This site asks a binder to satisfy exposed backbone groups and cover nonpolar side chains on a surface that also carries many acidic residues. The target is a septum formation-related domain-containing protein from Streptomonospora, and the binder is a 76-residue miniprotein. All structures and binding effects here are computed rather than measured, and may be mistaken.

Target sequence: MPSTTLRPYTLRIAAMCAAAAAGLSISGCGALAALQGDDVFQLKVGDCLADELGSGEISEAATVECGQAHFGEVFASVMMDDGSYPGDSQVTTRAEEACTGEFESFIGVPYADSQLDMHMLYPTEQTWNELNDREILCIVYDPAGDTTGSLSGAGR

Starting binder: KLFNKNLARFFKESLRYIKEKLKENGEVDIDDFYKIMKKVGGKDIKEYAEFYYDYYKDKGDKEYVKYISKILEKLN

Predicted structure:
């Protein structure tokens, strides 16, 4: 019976994967990513957030592979025009316009009608002036719990 | 960056509530609407209601503005 053949084959595949991948590389990469933190200014469309962000000023956001369970997904990046800081109210207004507009295109239903929710990250006066920050980031998440894969076209 | 977690949720919940109650009852009970929006907005309800009042007033959404103004009246 090929069960003896299947056992060595199965054990060698598992041992090779465990020995080659799991020992140093995976532990090092995971630990290194967690220790380094993820700079919020490095977020890009398509990134998946490991955890929900707190309210207030945000400088870090941890990401994970989108195939893994994640809190949310960056679905849009919208740049504001250069110039003097327009004021908190105008920045917030632009973020609302940008993220709700992009949400419908990305999900397939209007934000108001969706079961999904979103977070908006936008410049402060300090990051505007000191870091030349012009970027609005739009992040979609499911309040029912973490998701896997992309929510593009979810229609819900 | 700055993040206001509940601002966009305030709009979504308020609009959804208004639409649902107009469809179900032909009217919105302002006391019940306020109670729900107070739960959503918490201590920041006035800030959020003022933001969306100004935002949708500038957009010309008279129906939404009508109901948000009722929330603001309860807060004053």
């Amino acid at each position: 019976m090929p069960s003896t053949t299947l056992r060595p084959y199965t054990l060698r595949i598992a041992a090779m994967c465990a020995a080659a991948a799991a020992g140093l590389s995976i532990s090092g990469c995971g630990a290194l990513a967690a220790l380094q933190g993820d700079d919020v200014f490095q977020l890009k469309v398509g990134d998946c957030l490991a955890d929900e962000l707190g309210s207030g000023e945000i400088s870090e956001a941890a990401t994970v592979e989108c195939g893994q369970a994640h809190f949310g997904e960056v679905f849009a990046s919208v740049m504001m025009d250069d110039g003097s800081y327009p004021g908190d109210s105008q920045v917030t207004t632009r973020a609302e316009e940008a993220c709700t507009g992009e949400f419908e295109s990305f999900i397939g239903v209007p934000y108001a009608d969706s079961q999904l929710d979103m977070h908006m990250l936008y410049p402060t006066e300090q990051t505007w002036n000191e870091l030349n920050d012009r970027e609005i980031l739009c992040i979609v998440y499911d309040p029912a719990g973490d998701t896997t894969g992309s929510l593009s076209g979810a229609g819900r | 960056k700055l993040f206001n977690k509940n601002l966009a949720r305030f709009f979504k919940e308020s609009l959804r509530y208004i639409k649902e109650k107009l469809k179900e009852n032909g009217e919105v009970d302002i006391d019940d609407f306020y109670k729900i929006m107070k739960k959503v907005g918490g201590k920041d309800i006035k800030e959020y209601a003022e933001f969306y009042y100004d935002y949708y007033k500038d957009k010309g959404d008279k129906e939404y503005v009508k109901y948000i103004s009722k929330i603001l009246e309860k807060l004053n």

In the starting model, binder residues K1 to F3 form a short strand that hydrogen-bonds to the backbone of target G56, I58 and Y122. The binder's first helix lies against target Y111 and A112, while F51, Y52 and Y55 of its third helix meet the target helix bearing T92, T93, E96 and E97. Mutations always refer to the binder. Each design is built on and compared with the reference, the best design so far, which is initially the starting binder.

F11E is predicted to improve binding by a large margin. Binder F11, in the first helix, has no steady target contact, and the glutamate sits near target E96, where like charges would normally repel. Elsewhere, binder R16 gains a hydrogen bond to the backbone of target A112, and binder Y55 loses its packing against target E97. These changes do not readily explain so large a gain. F11E is carried into the reference.

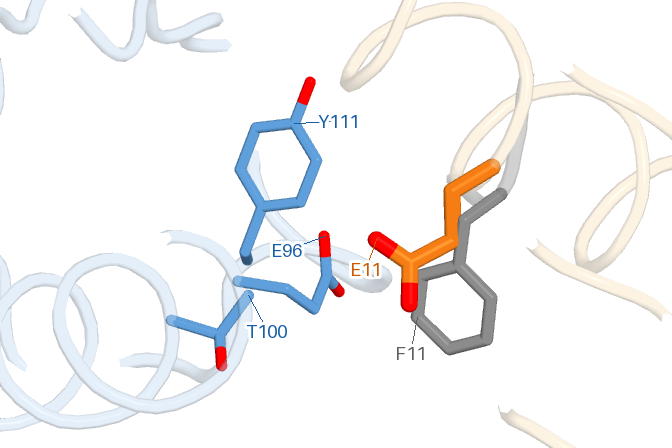
F11E near target E96, T100 and Y111, with the old side chain in gray, the new one in orange and target residues in blue. These views use one predicted model apiece and draw its polar contacts as dashes; the text follows the consensus of the predictions, so the two can differ.

R16N is expected to give a much weaker binder. In the reference, R16 reaches from the first helix to hydrogen-bond with the backbone of target A112 and S114. The variant has no reliable bound structure. Asparagine can also donate hydrogen bonds, but is probably too short to span the gap.

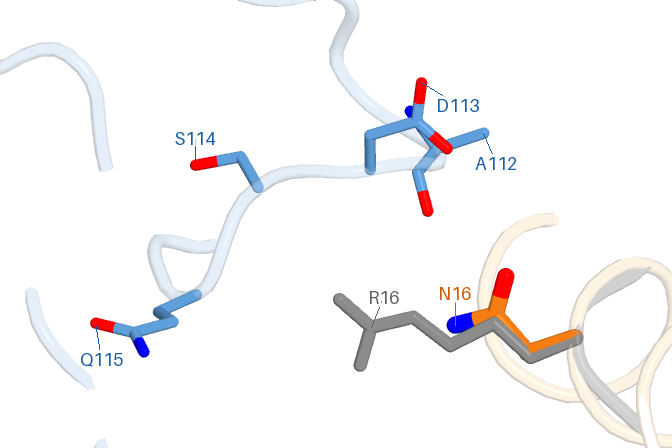
R16N overlaid on the reference pose, beside target A112, D113, S114 and Q115.

K12R is predicted to be strongly deleterious. Binder K12, also in the first helix, packs against target Y111 and A112, hydrogen-bonds to the backbone of S114 and L116, and forms a salt bridge with D117. Arginine preserves the charge, yet the variant cannot be placed with confidence. Its broad, flat guanidinium group may fit poorly among oxygens that suit a compact ammonium group.

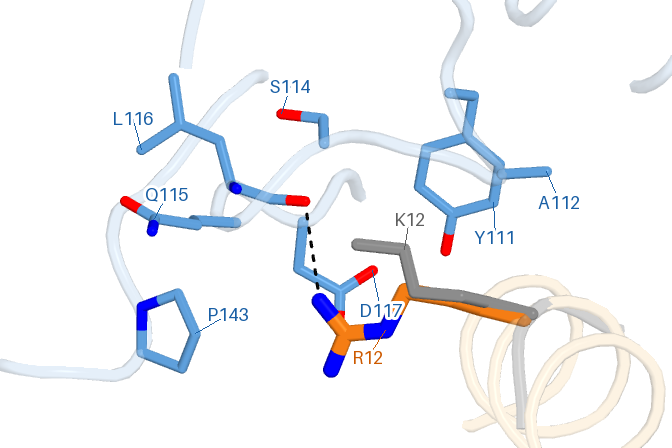
K12R with target Y111, A112, S114, L116 and D117.

For L2Y, the predicted effect is neutral. Binder L2, in the short strand, packs against target G56 and Y122 and makes a backbone hydrogen bond with Y122. Tyrosine keeps these contacts and adds target E57 and T124, while binder F3 loses contact with target I58. The extra coverage brings no evident benefit, and leucine stays.

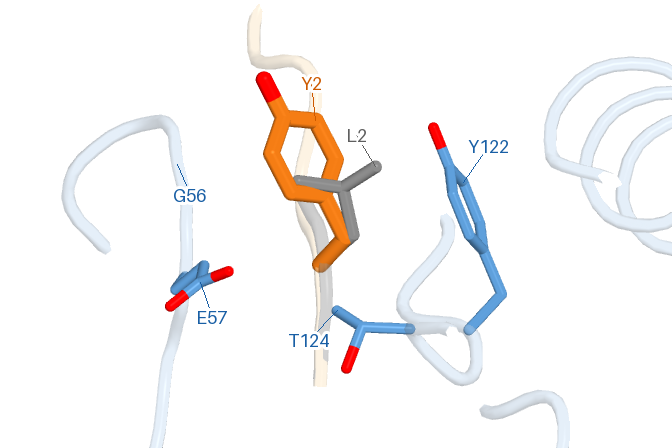
L2Y among target G56, E57, Y122 and T124.

K12H is predicted to impair binding severely. No dependable complex emerges to replace the network that lysine makes with target S114, L116 and D117. Histidine is shorter and mostly uncharged at neutral pH, so it plausibly lacks both the reach and the charge for this site.

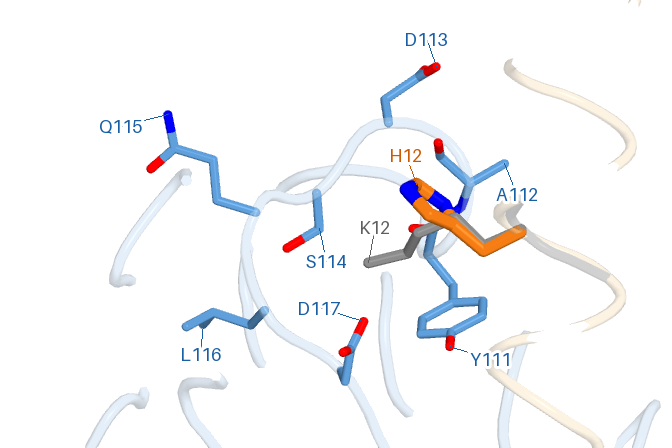
K12H superimposed on the reference pose, with target Y111 through D117.

With F51Q, the design is expected to be a far weaker binder. Binder F51, in the third helix, rests on target T92, T93 and E96, whereas the glutamine variant has no well-defined binding mode. An aromatic face can cover threonine methyl groups and the aliphatic part of a glutamate, and a flexible polar amide probably does this poorly.

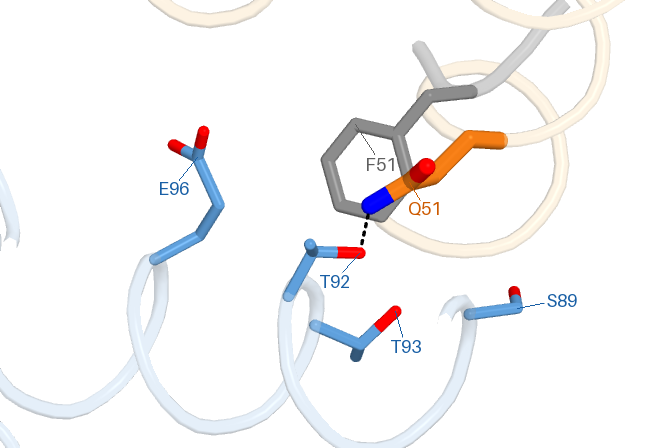
F51Q against target S89, T92, T93 and E96.

R9Y is predicted to be highly deleterious. Binder R9, in the first helix, forms a salt bridge with target D117, and the tyrosine variant gives no trustworthy placement. The mutation both removes a charge and introduces a rigid ring, and this design cannot separate the two effects.

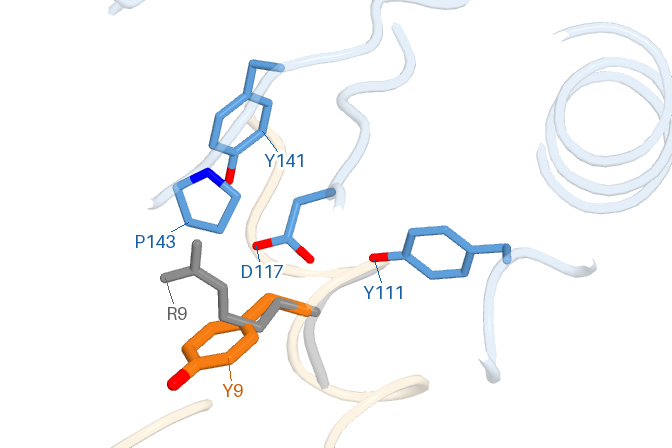
R9Y laid over the reference pose, near target Y111, D117, Y141 and P143.

L2V is expected to yield a stronger binder. Valine retains the backbone hydrogen bond and packing with target Y122, and touches target T124 in place of G56. Beta-branched residues favor an extended backbone, so valine may steady the strand while remaining compact. The reference now carries F11E+L2V.

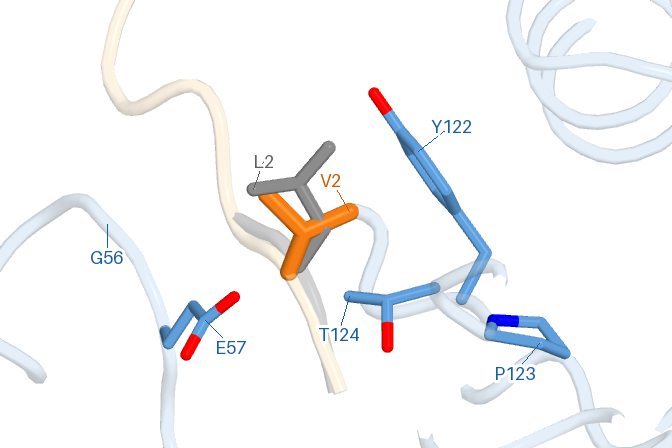
L2V beside target G56, E57, Y122, P123 and T124.

V2I+E11N is predicted to impair binding greatly. Isoleucine makes the same contacts as valine with target Y122 and T124, and binder N11 replaces the like-charge approach to target E96 with a hydrogen bond. Binder K59 gains a salt bridge with target E97, binder K5 moves a backbone hydrogen bond from target H119 to S55, and binder F51 loses contact with E96. The contacts offer no clear cause, and the loss cannot be assigned to either mutation.

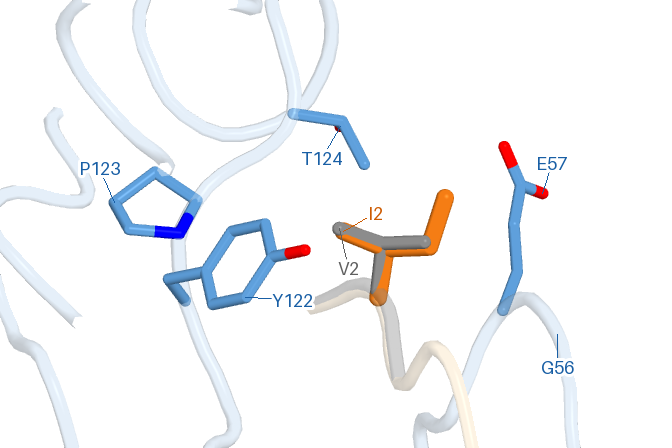
The V2I mutation with target G56, E57, Y122, P123 and T124.

A much weaker binder is expected from K12L. Leucine could in principle pack against target Y111 and A112, but its side chain can neither donate hydrogen bonds to S114 and L116 nor pair with D117. The bound arrangement becomes uncertain, as with arginine and histidine, which suggests that the site needs the particular reach and charged tip of lysine.

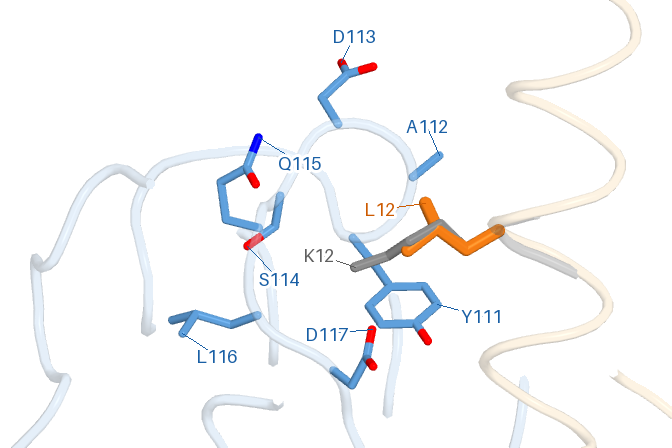
K12L overlaid on the reference pose, alongside target Y111 through D117.

V2W is predicted to be deleterious. Tryptophan keeps the contacts with target Y122 and T124 and extends to G56 and E57. Binder K5 gains packing against target E52 and switches its backbone hydrogen bond from target H119 to S55. As with tyrosine, covering more surface does not help, and the modelled preference for valine may reflect its compact fit in the strand.

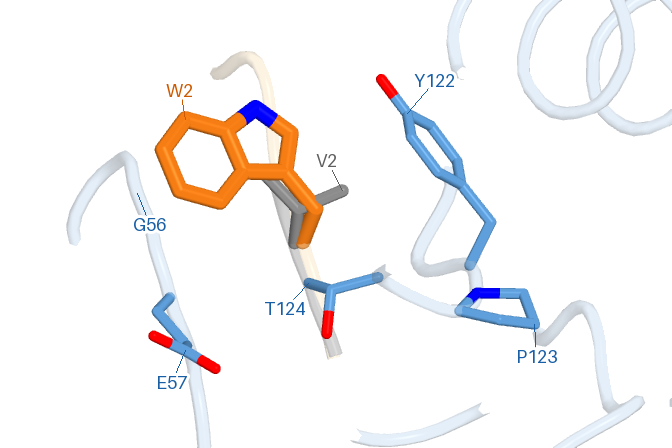
V2W among target G56, E57, Y122, P123 and T124.

E11K is predicted to impair binding sharply. The lysine packs against target E96 and forms a salt bridge with it, and binder K59 gains another with target E97. Both would ordinarily look favorable, so the contacts do not explain the result. Glutamate may instead act within the binder, whose first helix is rich in lysine and arginine, but this remains conjecture.

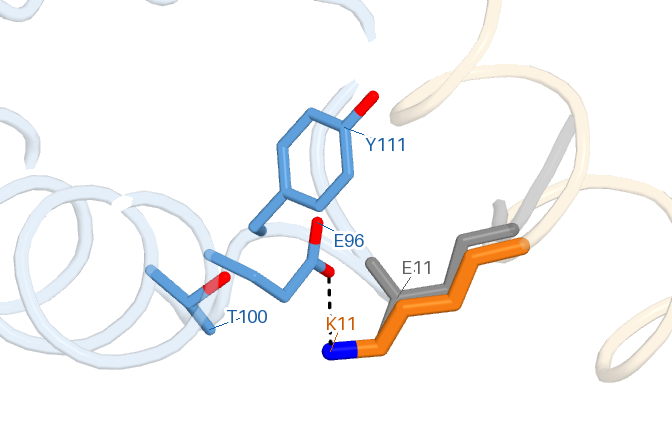
E11K near target E96, T100 and Y111.

The A8L design is expected to be a much weaker binder. Binder A8, in the first helix, packs against target Y111 and M118 and hydrogen-bonds to Y111 through its backbone. Leucine keeps these contacts and reaches target M120, but binder L7 loses M120, binder F51 loses target E96, and binder K5 trades its backbone hydrogen bond to target H119 for one to S55. The larger side chain probably disturbs the close seating of the helix.

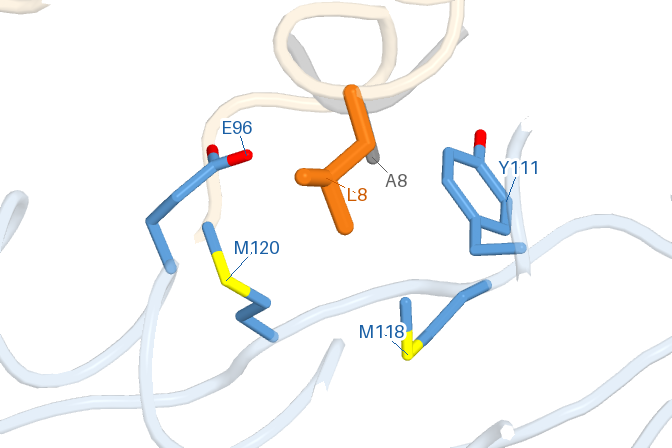
A8L with target E96, Y111, M118 and M120.

V2A+K12N is predicted to be strongly deleterious. Alanine offers less surface to target Y122 and T124, asparagine lacks the length and charge with which lysine engages target D117, and no credible complex is obtained. The earlier substitutions of K12 make K12N a likely contributor, although neither mutation is tested alone.

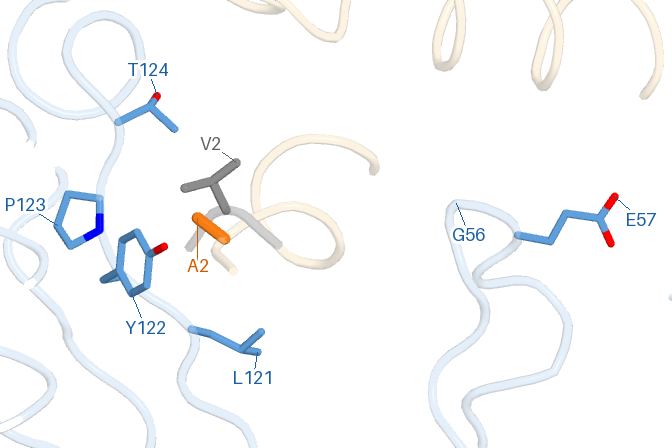
The V2A mutation near target G56, E57 and L121 through T124.

F3L+E27K is predicted to improve binding. Binder F3, in the short strand, packs against target L53, G54, S55, I58, H119 and L121. Leucine gives up the packing on G54 and S55, keeps the rest along with the backbone hydrogen bond to G56, and adds a hydrogen bond from its backbone to S55. Nearby, binder K1, V2 and K5 gain packing against target D133, G56 and E52, respectively, while binder F51 loses target E96.

Binder position 27 lies in a loop and has no steady target contact as either glutamate or lysine. Leucine may let the strand settle more closely, and the charge reversal may suit an acidic target at a distance, but their contributions cannot be separated. Both mutations join the reference.

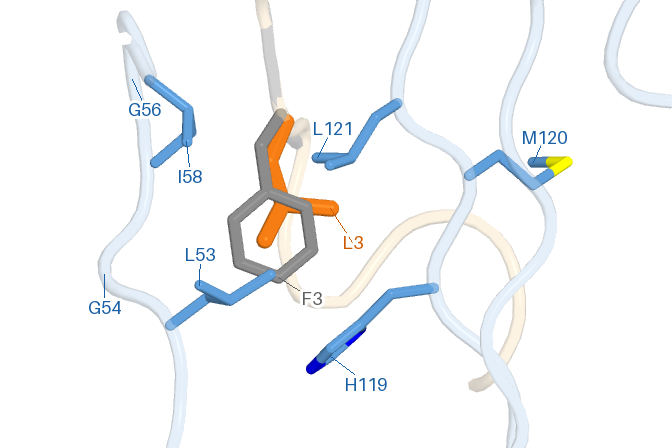
The F3L mutation among target L53, G54, G56, I58, H119 and L121.

L3K+I68L is expected to produce a far weaker binder. Lysine still packs against target L53, H119 and L121 and hydrogen-bonds to the backbone of G54, but loses I58 and the bond to S55. Binder K1 and K5 lose their packing against target D133 and E52, while binder F51 regains target E96. Position 68, in the binder's fourth helix, has no steady target contact before or after. Placing a charge in a largely nonpolar pocket is a plausible cause, though an effect of I68L on the fold is not excluded.

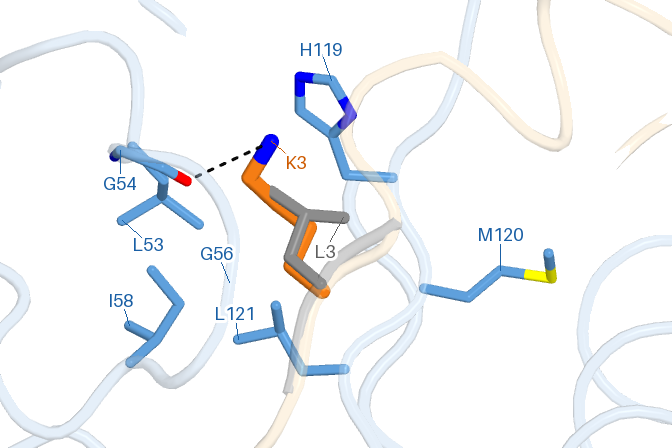
The L3K mutation with target L53, G54, G56, I58, H119 and L121.

R9L is predicted to be neutral. Binder R9 makes a backbone hydrogen bond to target Y111 and a salt bridge with D117, whereas leucine only grazes these residues. Binder K5 gains a hydrogen bond to the backbone of target L53, and binder Y55 loses target E97. The salt bridge appears dispensable, perhaps because binder K12 also pairs with D117. The reference keeps arginine.

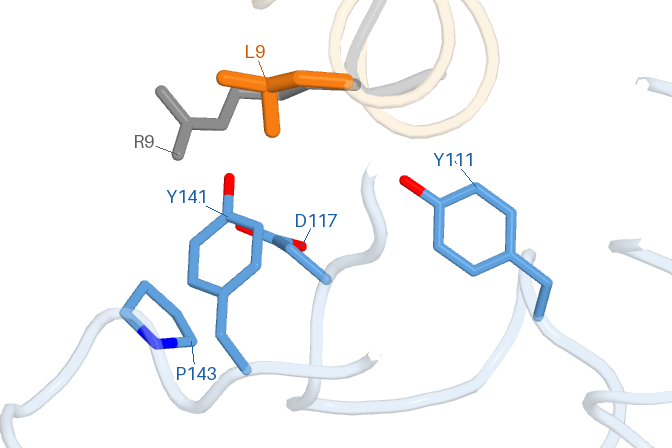
R9L near target Y111, D117, Y141 and P143.

R9Y, now made on the current reference, is again predicted to impair binding severely. This time a bound structure is obtained, in which tyrosine keeps the backbone hydrogen bond to target Y111 but lacks the salt bridge, and binder L3 loses its bond to target S55. Because leucine is tolerated, the lost charge is an insufficient explanation, and the bulk or rigidity of the ring is the likelier problem.

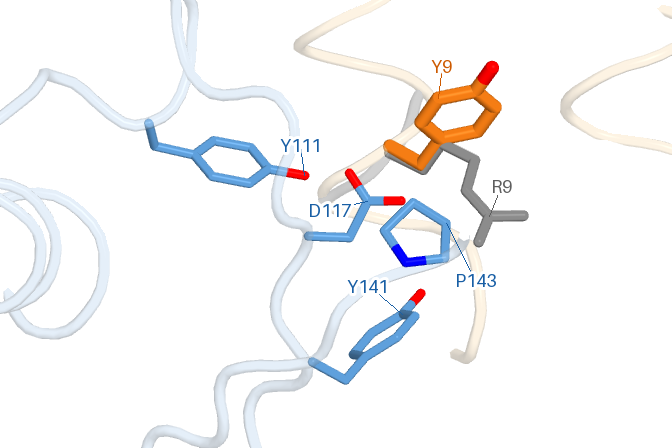
R9Y beside target Y111, D117, Y141 and P143.

The best design overall carries L2V+F3L+E11's glutamate from F11E, together with E27K. It has a confidently modelled interface and is expected to be a much stronger binder than the starting design.

Final binder: KVLNKNLARFEKESLRYIKEKLKENGKVDIDDFYKIMKKVGGKDIKEYAEFYYDYYKDKGDKEYVKYISKILEKLN

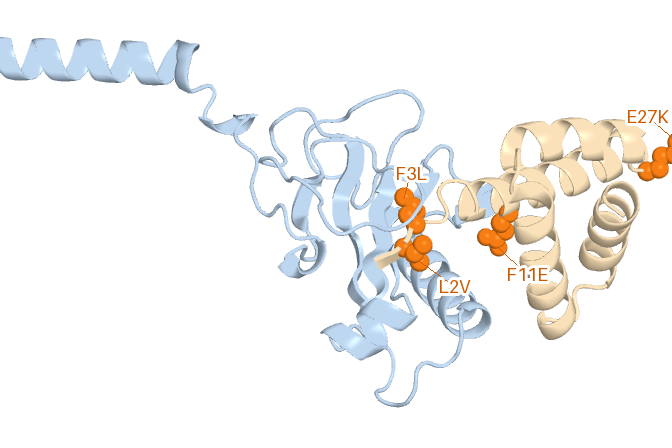
The final complex, with the target in pale blue, the binder in pale orange and the side chains that differ from the start as orange spheres.

For this target, the predictions favor a short binder strand paired with the backbone of target G56, I58 and Y122. Binder K1, never varied, packs against target V40 and F41 and forms salt bridges with D133 and E135. Position 2 does best with compact valine and gains nothing from large rings. Position 3 appears to need a nonpolar side chain against target L53, I58 and L121, with leucine favored and lysine disfavored, each only as part of a double mutation.

In the binder's first helix, the predictions favor small alanine at position 8 and, specifically, lysine at position 12, where it engages target S114, L116 and D117. Position 9 accepts arginine or leucine but not tyrosine. Glutamate is preferred at position 11 despite its proximity to target E96, and arginine is preferred to asparagine at position 16, although R16 has no steady contact in the final model. In the third helix, F51 is favored over glutamine and covers target T92 and T93, flanked by the untested Y52 and Y55. The predictions argue against replacing K12, enlarging A8, or adding bulk or a salt bridge merely because it creates another contact.